The target is a YlbF family regulator from Clostridia.

Target sequence: MNYDALRALEQSLRDSREVLEYKRLKELVEENETTRALIKEHKRLQMLVQMSSMAGQRVPEEEMQRFQQISSLLYAGTDTSRYLVAEMRLQQVMADIYNAINQASGLSLELPGLS

Starting binder sequence: MSRRGRRERRLMRILREAVDTYLDSRAKSPGRATPASMNALGNAPGVFLLLPRRLQRRTLRRLERLARRGNPDARELARILRRMGRQA

A model of the two together, with the target as the first chain:
């Protein structure tokens, strides 16, 4: 396989608006250790919500309250809310690349823990 | 426009994007959970629960309309958001 095309894709991604914005916002919000901890806990709670939703189960009450509290803090902040949106947009770019590779190869890869 | 009104409009915009990202990702990978669809599923409930009941109902009505037009992913997302709204 010709890996020059892979190198070109890596450079295009590295220079993309989506990656540059995500990296900028990530660096900005993670300067504050408290914010970094909130984002990390939010990610854990998002995964819990995702898994419970897929299983058709209720989220434990304590975890639900914490999810609501941290969501409120992160979406109230201009930079933190922009970071969360930028991450979501980048995940969509990665999905587009992944789908193109799967179509080209015929390989279908579904990994429920990658979010 | 009031400070509350501006906040609600911003949250609705974010929620609309999360919902649309979920539906688009699901349409591109039918029957599969992808990182993009899972990330959107993590963001939509967080924003949804911050909105007043009237805006939550507006979002659910939109999803239900899409479901009636044959979108099973809109039906599933509506079910998830409704359940979480009742639990909150």
């Amino acid at each position: 396989m010709n890996y020059d095309a892979l190198r070109a894709l890596e450079q295009s991604l590295r220079d993309s608006r989506e990656v540059l914005e995500y990296k900028r916002l990530k660096e900005l919000v993670e300067e504050n250790e408290t914010t970094r901890a909130l984002i990390k806990e939010h990610k854990r709670l998002q995964m819990l919500v995702q898994m419970s939703s897929m299983a058709g189960q209720r989220v434990p009450e304590e975890e639900m309250q914490r999810f609501q509290q941290i969501s409120s803090l992160l979406y109230a902040g201009t930079d933190t809310s922009r970071y969360l949106v930028a991450e979501m947009r980048l995940q969509q770019v990665m999905a587009d690349i992944y789908n193109a590779i799967n179509q080209a190869s015929g390989l279908s890869l579904e990994l429920p823990g990658l979010s | 426009m009031s400070r509350r009104g501006r906040r609600e409009r911003r949250l609705m915009r974010i929620l609309r994007e999360a919902v649309d990202t979920y539906l688009d990702s699901r349409a591109k990978s039918p029957g599969r959970a992808t990182p993009a669809s899972m990330n959107a599923l993590g963001n939509a409930p967080g924003v949804f629960l911050l909105l007043p009941r009237r805006l939550q109902r507006r979002t659910l009505r939109r999803l239900e309309r899409l479901a009636r037009r044959g979108n099973p992913d809109a039906r599933e997302l509506a079910r998830i958001l409704r359940r979480m709204g009742r639990q909150a």

All structures, and all judgements of whether a mutation strengthens, weakens or maintains binding, are computed rather than measured.

## Variant 1: N39I and Q87R

With N39I and Q87R, the binder is a poorer predicted binder than the starting design, which remains the baseline. Ile39, in helix 2, touches target Gln91 as asparagine did. In helix 4, Gln87 lay against target Arg58, Val59 and Met64 and hydrogen-bonded to the Val59 backbone. Arg87 gives up these contacts and brings a positive charge near Arg58, so repulsion is a plausible cause.

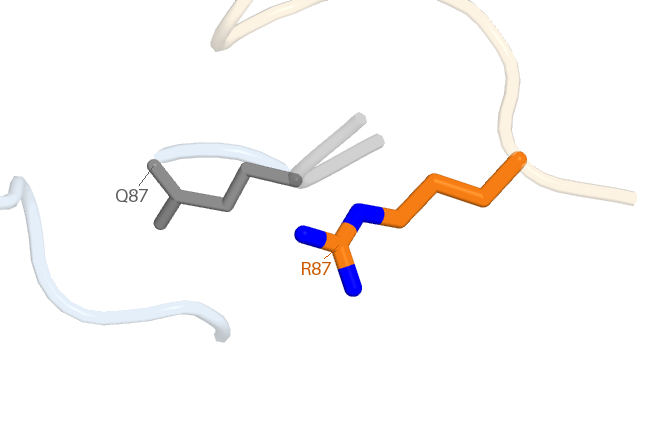
Q87R, with the old binder laid onto the new pose, the old side chain gray and the new one orange; target residues, blue in the close-ups, are too distant to be drawn here. Each close-up shows one of several predicted models, with close polar atoms joined by dashes; only those that persist from model to model count as bonds in the text.

## Variant 2: S25Q and M38N

S25Q and M38N are predicted to be tolerated, and the baseline is unchanged. In helix 1, Ser25 only grazed target Gln92, whereas the longer Gln25 rests against it and hydrogen-bonds to target Asp96. Asn38 keeps the backbone hydrogen bond and contact with target Gln50 but loses methionine's nonpolar contact with Met54. Gain and loss may offset each other.

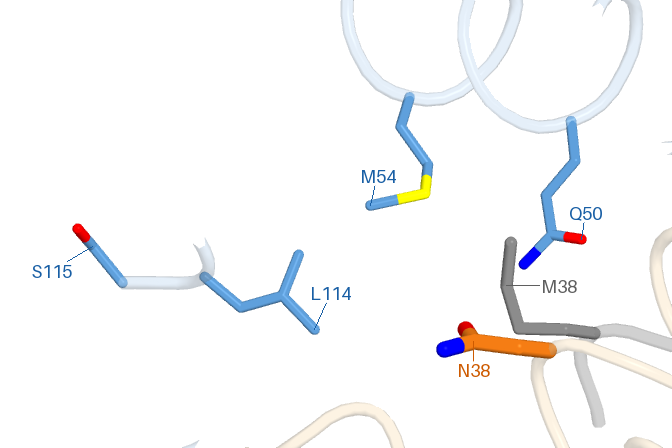
M38N with target Gln50, Met54, Leu114 and Ser115.

## Variant 3: V47N and M84V

V47N with M84V is predicted to impair binding severely, and both are discarded. In the baseline, binder Val47 meets target Tyr75, and binder Met84 reaches target Val49, Met64 and Phe67. The variant cannot be placed reliably on the target, so its contacts are unknown. Making one hydrophobic side chain polar and shortening another could weaken both patches.

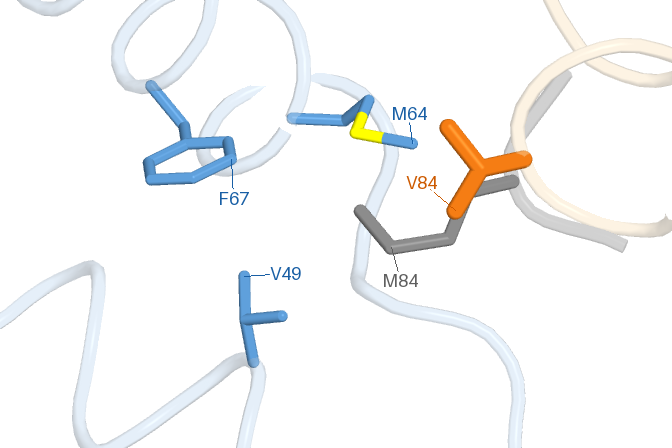
M84V, with the variant laid onto the baseline pose, beside target Val49, Met64 and Phe67.

## Variant 4: R10K and N43I

The variant carrying R10K and N43I is more likely to bind, by the model, and becomes the baseline. Lys10, in helix 1, preserves arginine's hydrogen bonds to target Ser81 and the Tyr75 backbone. In helix 2, Asn43 hydrogen-bonded to target Gln46 and Tyr75; Ile43 instead nestles against target Tyr75, Leu84 and Met88. A nonpolar side chain appears to suit this hydrophobic surface, although neither mutation is tested alone.

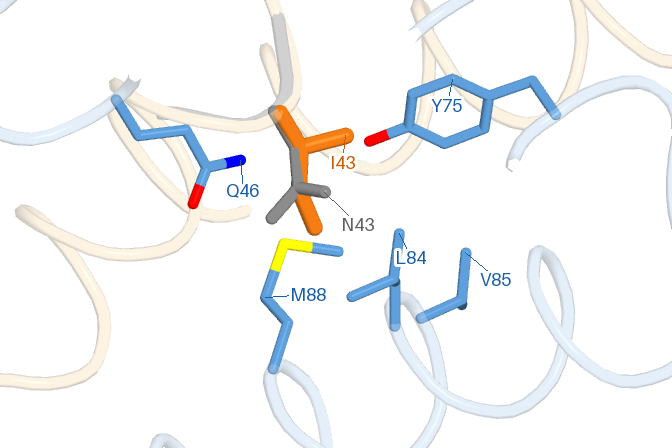
N43I with target Gln46, Tyr75, Leu84, Val85 and Met88.

## Variant 5: G42N and I80Q

G42N and I80Q together are predicted to be damaging and are not kept. Asn42 retains glycine's backbone hydrogen bond to target Gln46 and adds contact with that residue. In helix 4, Ile80 sat against target Ser53, which Gln80 scarcely reaches. Binder Ile43 also loses target Tyr75, and binder Met38 its backbone hydrogen bond to Gln50, suggesting that helix 2 is seated less well.

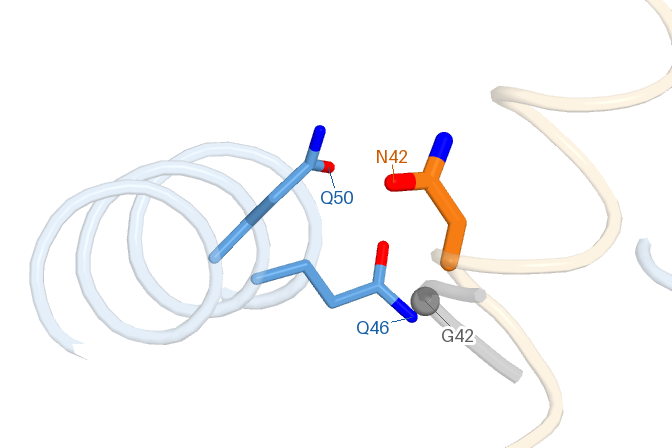
G42N with target Gln46 and Gln50.

## Variant 6: K10E and E17D

Predicted binding is essentially unchanged by K10E and E17D, so the baseline stands. Glu10 makes no stable contact, giving up lysine's hydrogen bonds to target Tyr75 and Ser81. Also in helix 1, Asp17 loses glutamate's packing against target Met88 and Arg89 but keeps the salt bridge to Arg89. The hydrogen bonds at position 10 thus seem dispensable, and a shorter acid seems sufficient at 17.

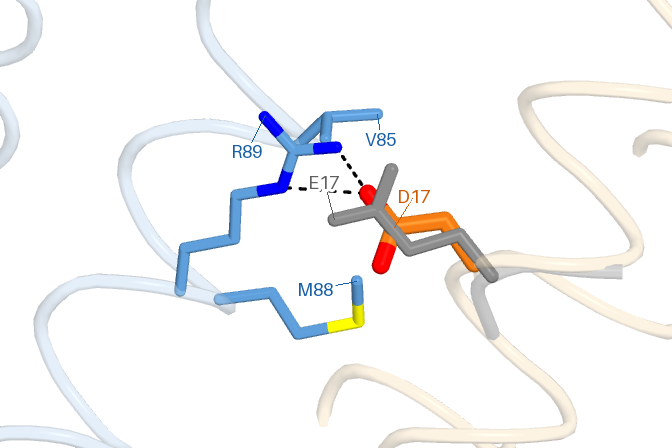
E17D with target Val85, Met88 and Arg89.

## Variant 7: A18Y and K28Y

A18Y and K28Y are predicted to be neutral and are not adopted. Binder Ala18 touched only target Met88, while Tyr18 also reaches Val85 and Tyr75, hydrogen-bonding to the latter. Tyr28 stays against target Asp96 but cannot form lysine's salt bridge. That loss, and the withdrawal of binder Ala36 from target Gln91 and Gln92, may cancel the added aromatic contact.

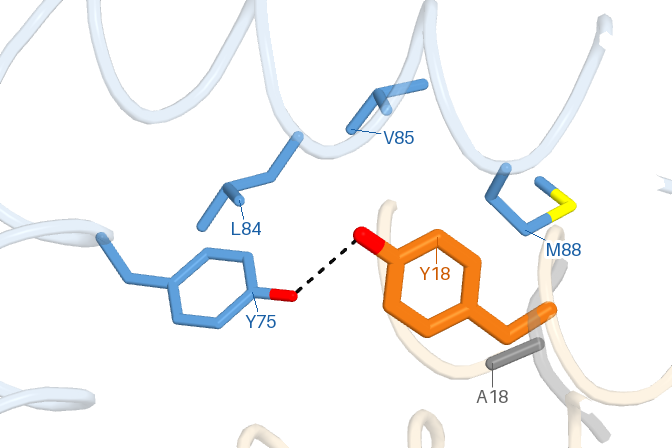
A18Y with target Tyr75, Leu84, Val85 and Met88.

## Variant 8: E17W and I80F

Introducing E17W and I80F makes the design less likely to bind, by the model, and the baseline is retained. Trp17 covers target Val85, Met88 and Arg89 but forfeits the salt bridge. Phe80 adds target Val49 to the existing Ser53 contact, while nearby binder Arg83 loses its hold on target Gly56, and binder Ile43 leaves Tyr75. The extra aromatic surface apparently does not make up for these losses.

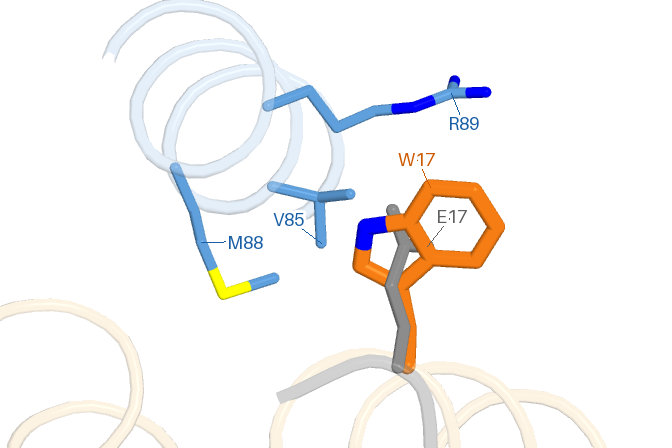
E17W with target Val85, Met88 and Arg89.

## Variant 9: A18I and Q87K

A18I with Q87K gives a much poorer predicted binder and is set aside. Ile18 touches target Met88, as alanine did, and gains no new partner. Lys87 loses glutamine's packing and its hydrogen bond to the target Val59 backbone, and it sits near Arg58. As in variant 1, like charges may be repelling, though the branched Ile18 could also contribute.

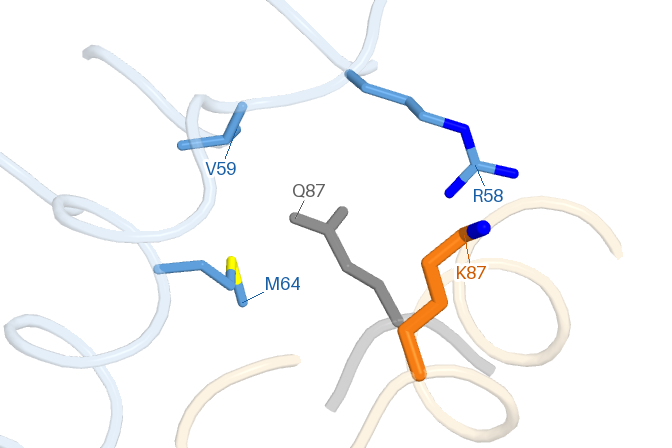
Q87K with target Arg58, Val59 and Met64.

## Variant 10: E17R and A36S

E17R and A36S are predicted to be highly damaging, and neither is carried forward. Arg17 still lies against target Met88 and Arg89, but a salt bridge has become a meeting of positive charges. In helix 2, Ser36 only brushes target Gln91 and Gln92, where alanine fitted closely. The results with aspartate, tryptophan and arginine are all consistent with a preference for an acid at position 17.

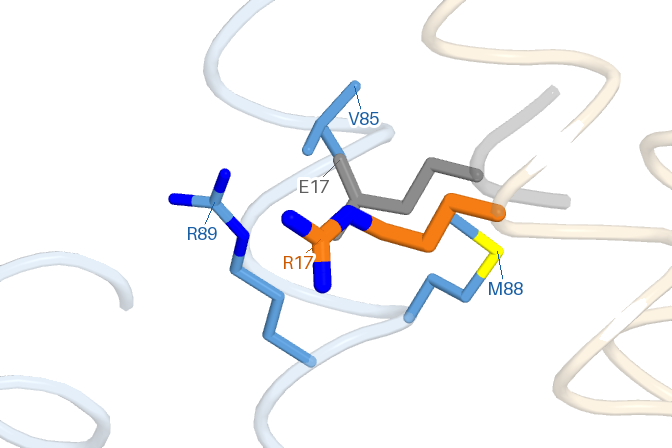
E17R with target Val85, Met88 and Arg89.

## Variant 11: L50V and Q87R

The pair L50V and Q87R is predicted to impair binding, leaving the baseline in place. In helix 2, the shorter Val50 keeps target Ser71 and Ser72 but no longer reaches Tyr75. This time Arg87 retains the Val59 hydrogen bond and Met64 contact and forms a salt bridge with target Glu61, yet it is still near Arg58. That proximity is common to every basic substitution here, though the smaller Val50 may share the cost.

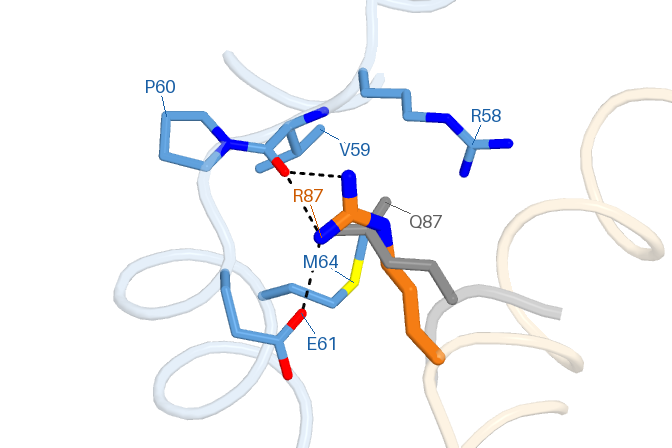
Q87R with target Arg58, Val59, Pro60, Glu61 and Met64.

## Variant 12: T21W and M84W

Both T21W and M84W are predicted to be tolerated, without displacing the baseline. In helix 1, Trp21 extends threonine's contact with target Met88 to Gln91 and Gln92, which binder Ala36 now loses. Trp84 keeps target Val49 and Met64, trades Phe67 for Ser52 and Val59, and hydrogen-bonds to Ser53. Both sites accommodate bulk, but the rings seem largely to exchange one contact for another.

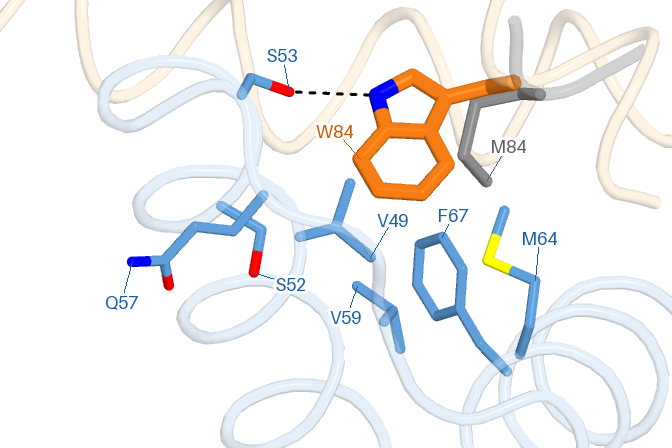
M84W with target Val49, Ser52, Ser53, Gln57, Val59, Met64 and Phe67.

## Variant 13: I14Q and L50P

With I14Q and L50P, the design is far less likely to bind, by the model, and is dropped. Gln14, in helix 1, still meets target Tyr75 and Val85, but presents a polar amide to a surface that isoleucine matched chemically. Pro50 only grazes target Ser72, losing leucine's contacts with Ser71 and Tyr75. Proline also lacks a backbone NH and may distort helix 2.

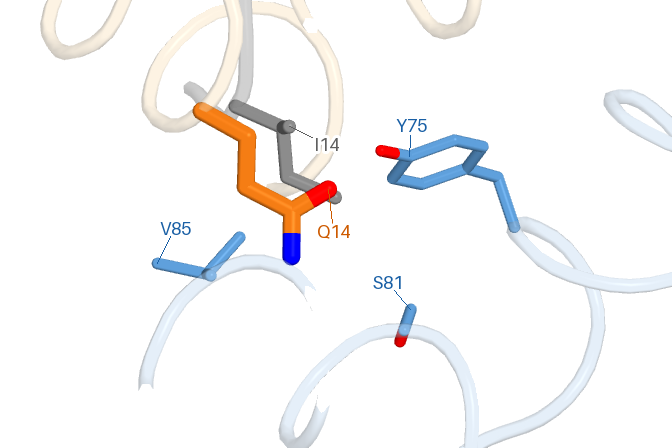
I14Q with target Tyr75, Ser81 and Val85.

## Variant 14: T21F and S25N

T21F and S25N leave predicted binding about level, and the baseline stays. Phe21 adds target Arg89 and Gln92 to the Met88 contact, and Asn25 hydrogen-bonds to Gln92, which serine hardly reached. Meanwhile, binder Ala18 and Asn39 lose Met88, and binder Ala36 loses Gln92. Like tryptophan, phenylalanine at position 21 appears to gain contacts at its neighbors' expense.

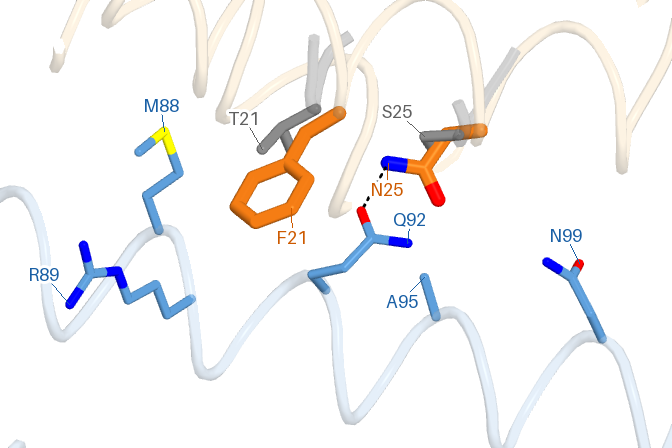
T21F and S25N with target Met88, Arg89, Gln92, Ala95 and Asn99.

## Variant 15: T21A and P45I

T21A with P45I is predicted to be advantageous, and this variant becomes the baseline. Despite its small size, Ala21 touches target Gln92 as well as Met88. Ile45 lies against target Val49, where proline contacted Phe67. Binder Ala36 gains a backbone hydrogen bond to Gln92, Asn39 gains a hydrogen bond to Gln46, and Met38 reaches Met51, though it loses its bond to Gln50. Alanine may permit a closer approach, and removing proline may relax helix 2; their contributions are not separated.

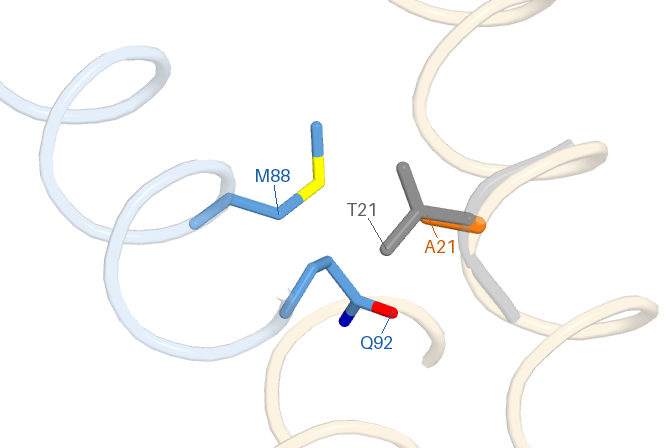
T21A with target Met88 and Gln92.

## Variant 16: G46F and L50T

G46F and L50T are predicted to impair binding greatly and are not retained. Binder Gly46 only skirted target Phe67 and Ser71, whereas Phe46 spreads across Phe67, Gln68, Ser71, Ser72 and Tyr75. Thr50, however, has no stable contact, and binder Leu49 loses target Gln68. The ring may crowd out its neighbors, and threonine, like valine and proline, may be too short to replace leucine.

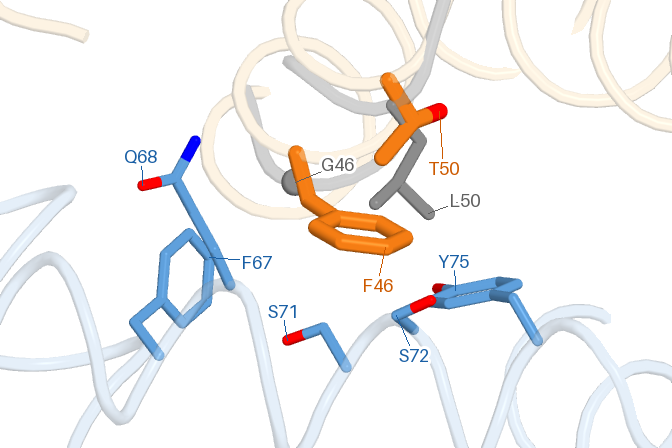
G46F and L50T with target Phe67, Gln68, Ser71, Ser72 and Tyr75.

## Variant 17: V47I and A88I

The model finds V47I and A88I about neutral for binding, so the baseline holds. Ile47 contacts target Tyr75 as valine did. At the binder's C-terminus, Ile88 rests against target Gln68, which alanine scarcely touched. Binder Leu49 gains target Phe67 while Leu50 loses Tyr75, so that particular leucine contact does not appear essential.

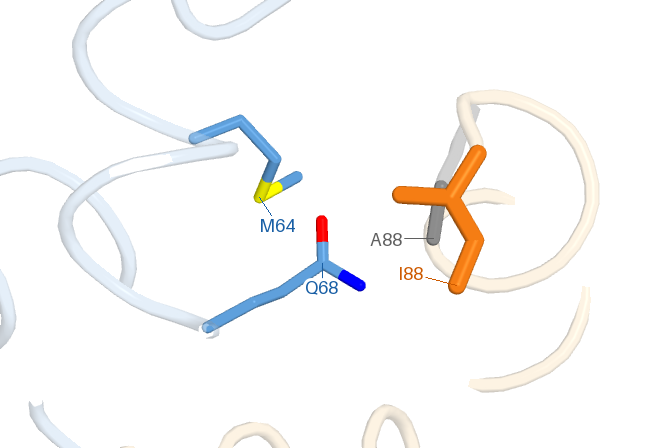
A88I with target Met64 and Gln68.

## Final design and interface preferences

The best design is variant 15, which carries R10K, T21A, N43I and P45I. It is a far better predicted binder than the starting design, and its interface is modelled with confidence.

Final binder sequence: MSRRGRRERKLMRILREAVDAYLDSRAKSPGRATPASMNALGIAIGVFLLLPRRLQRRTLRRLERLARRGNPDARELARILRRMGRQA

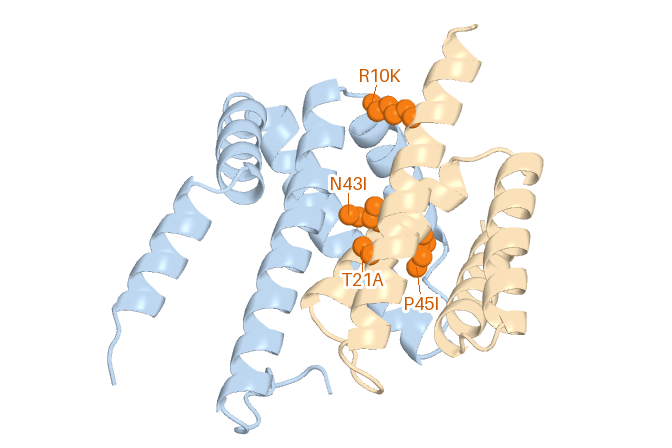
The final complex, with the target pale blue, the binder pale orange and side chains that differ from the start as orange spheres.

Because mutations were made in pairs, preferences at single positions are inferences. The predictions favor nonpolar coverage of target Tyr75, Val85 and Met88, supplied by binder Ile14, Ala18, Ala21, Ile43 and Val47, with Leu50 spanning target Ser71, Ser72 and Tyr75. Toward target Val49 and Met64, they favor hydrophobic residues at binder positions 45 and 49, and methionine or tryptophan at 84. Alanine suits position 21, where aromatic rings bring no net gain.

Among polar contacts, the predictions favor an acid at binder position 17, opposite target Arg89, and neutral glutamine at 87, bonded to the target Val59 backbone. Binder positions 10, 25, 28 and 38 appear more permissive.

The main features to avoid are positive charge at binder positions 17 and 87, polar replacements at 14 and 47, and shorter side chains at 50 and 84. Variants that alter binder Ala36, Gly42, Gly46 or Ile80 also fare worse in the model, and added bulk is not favored merely because it touches more of the target.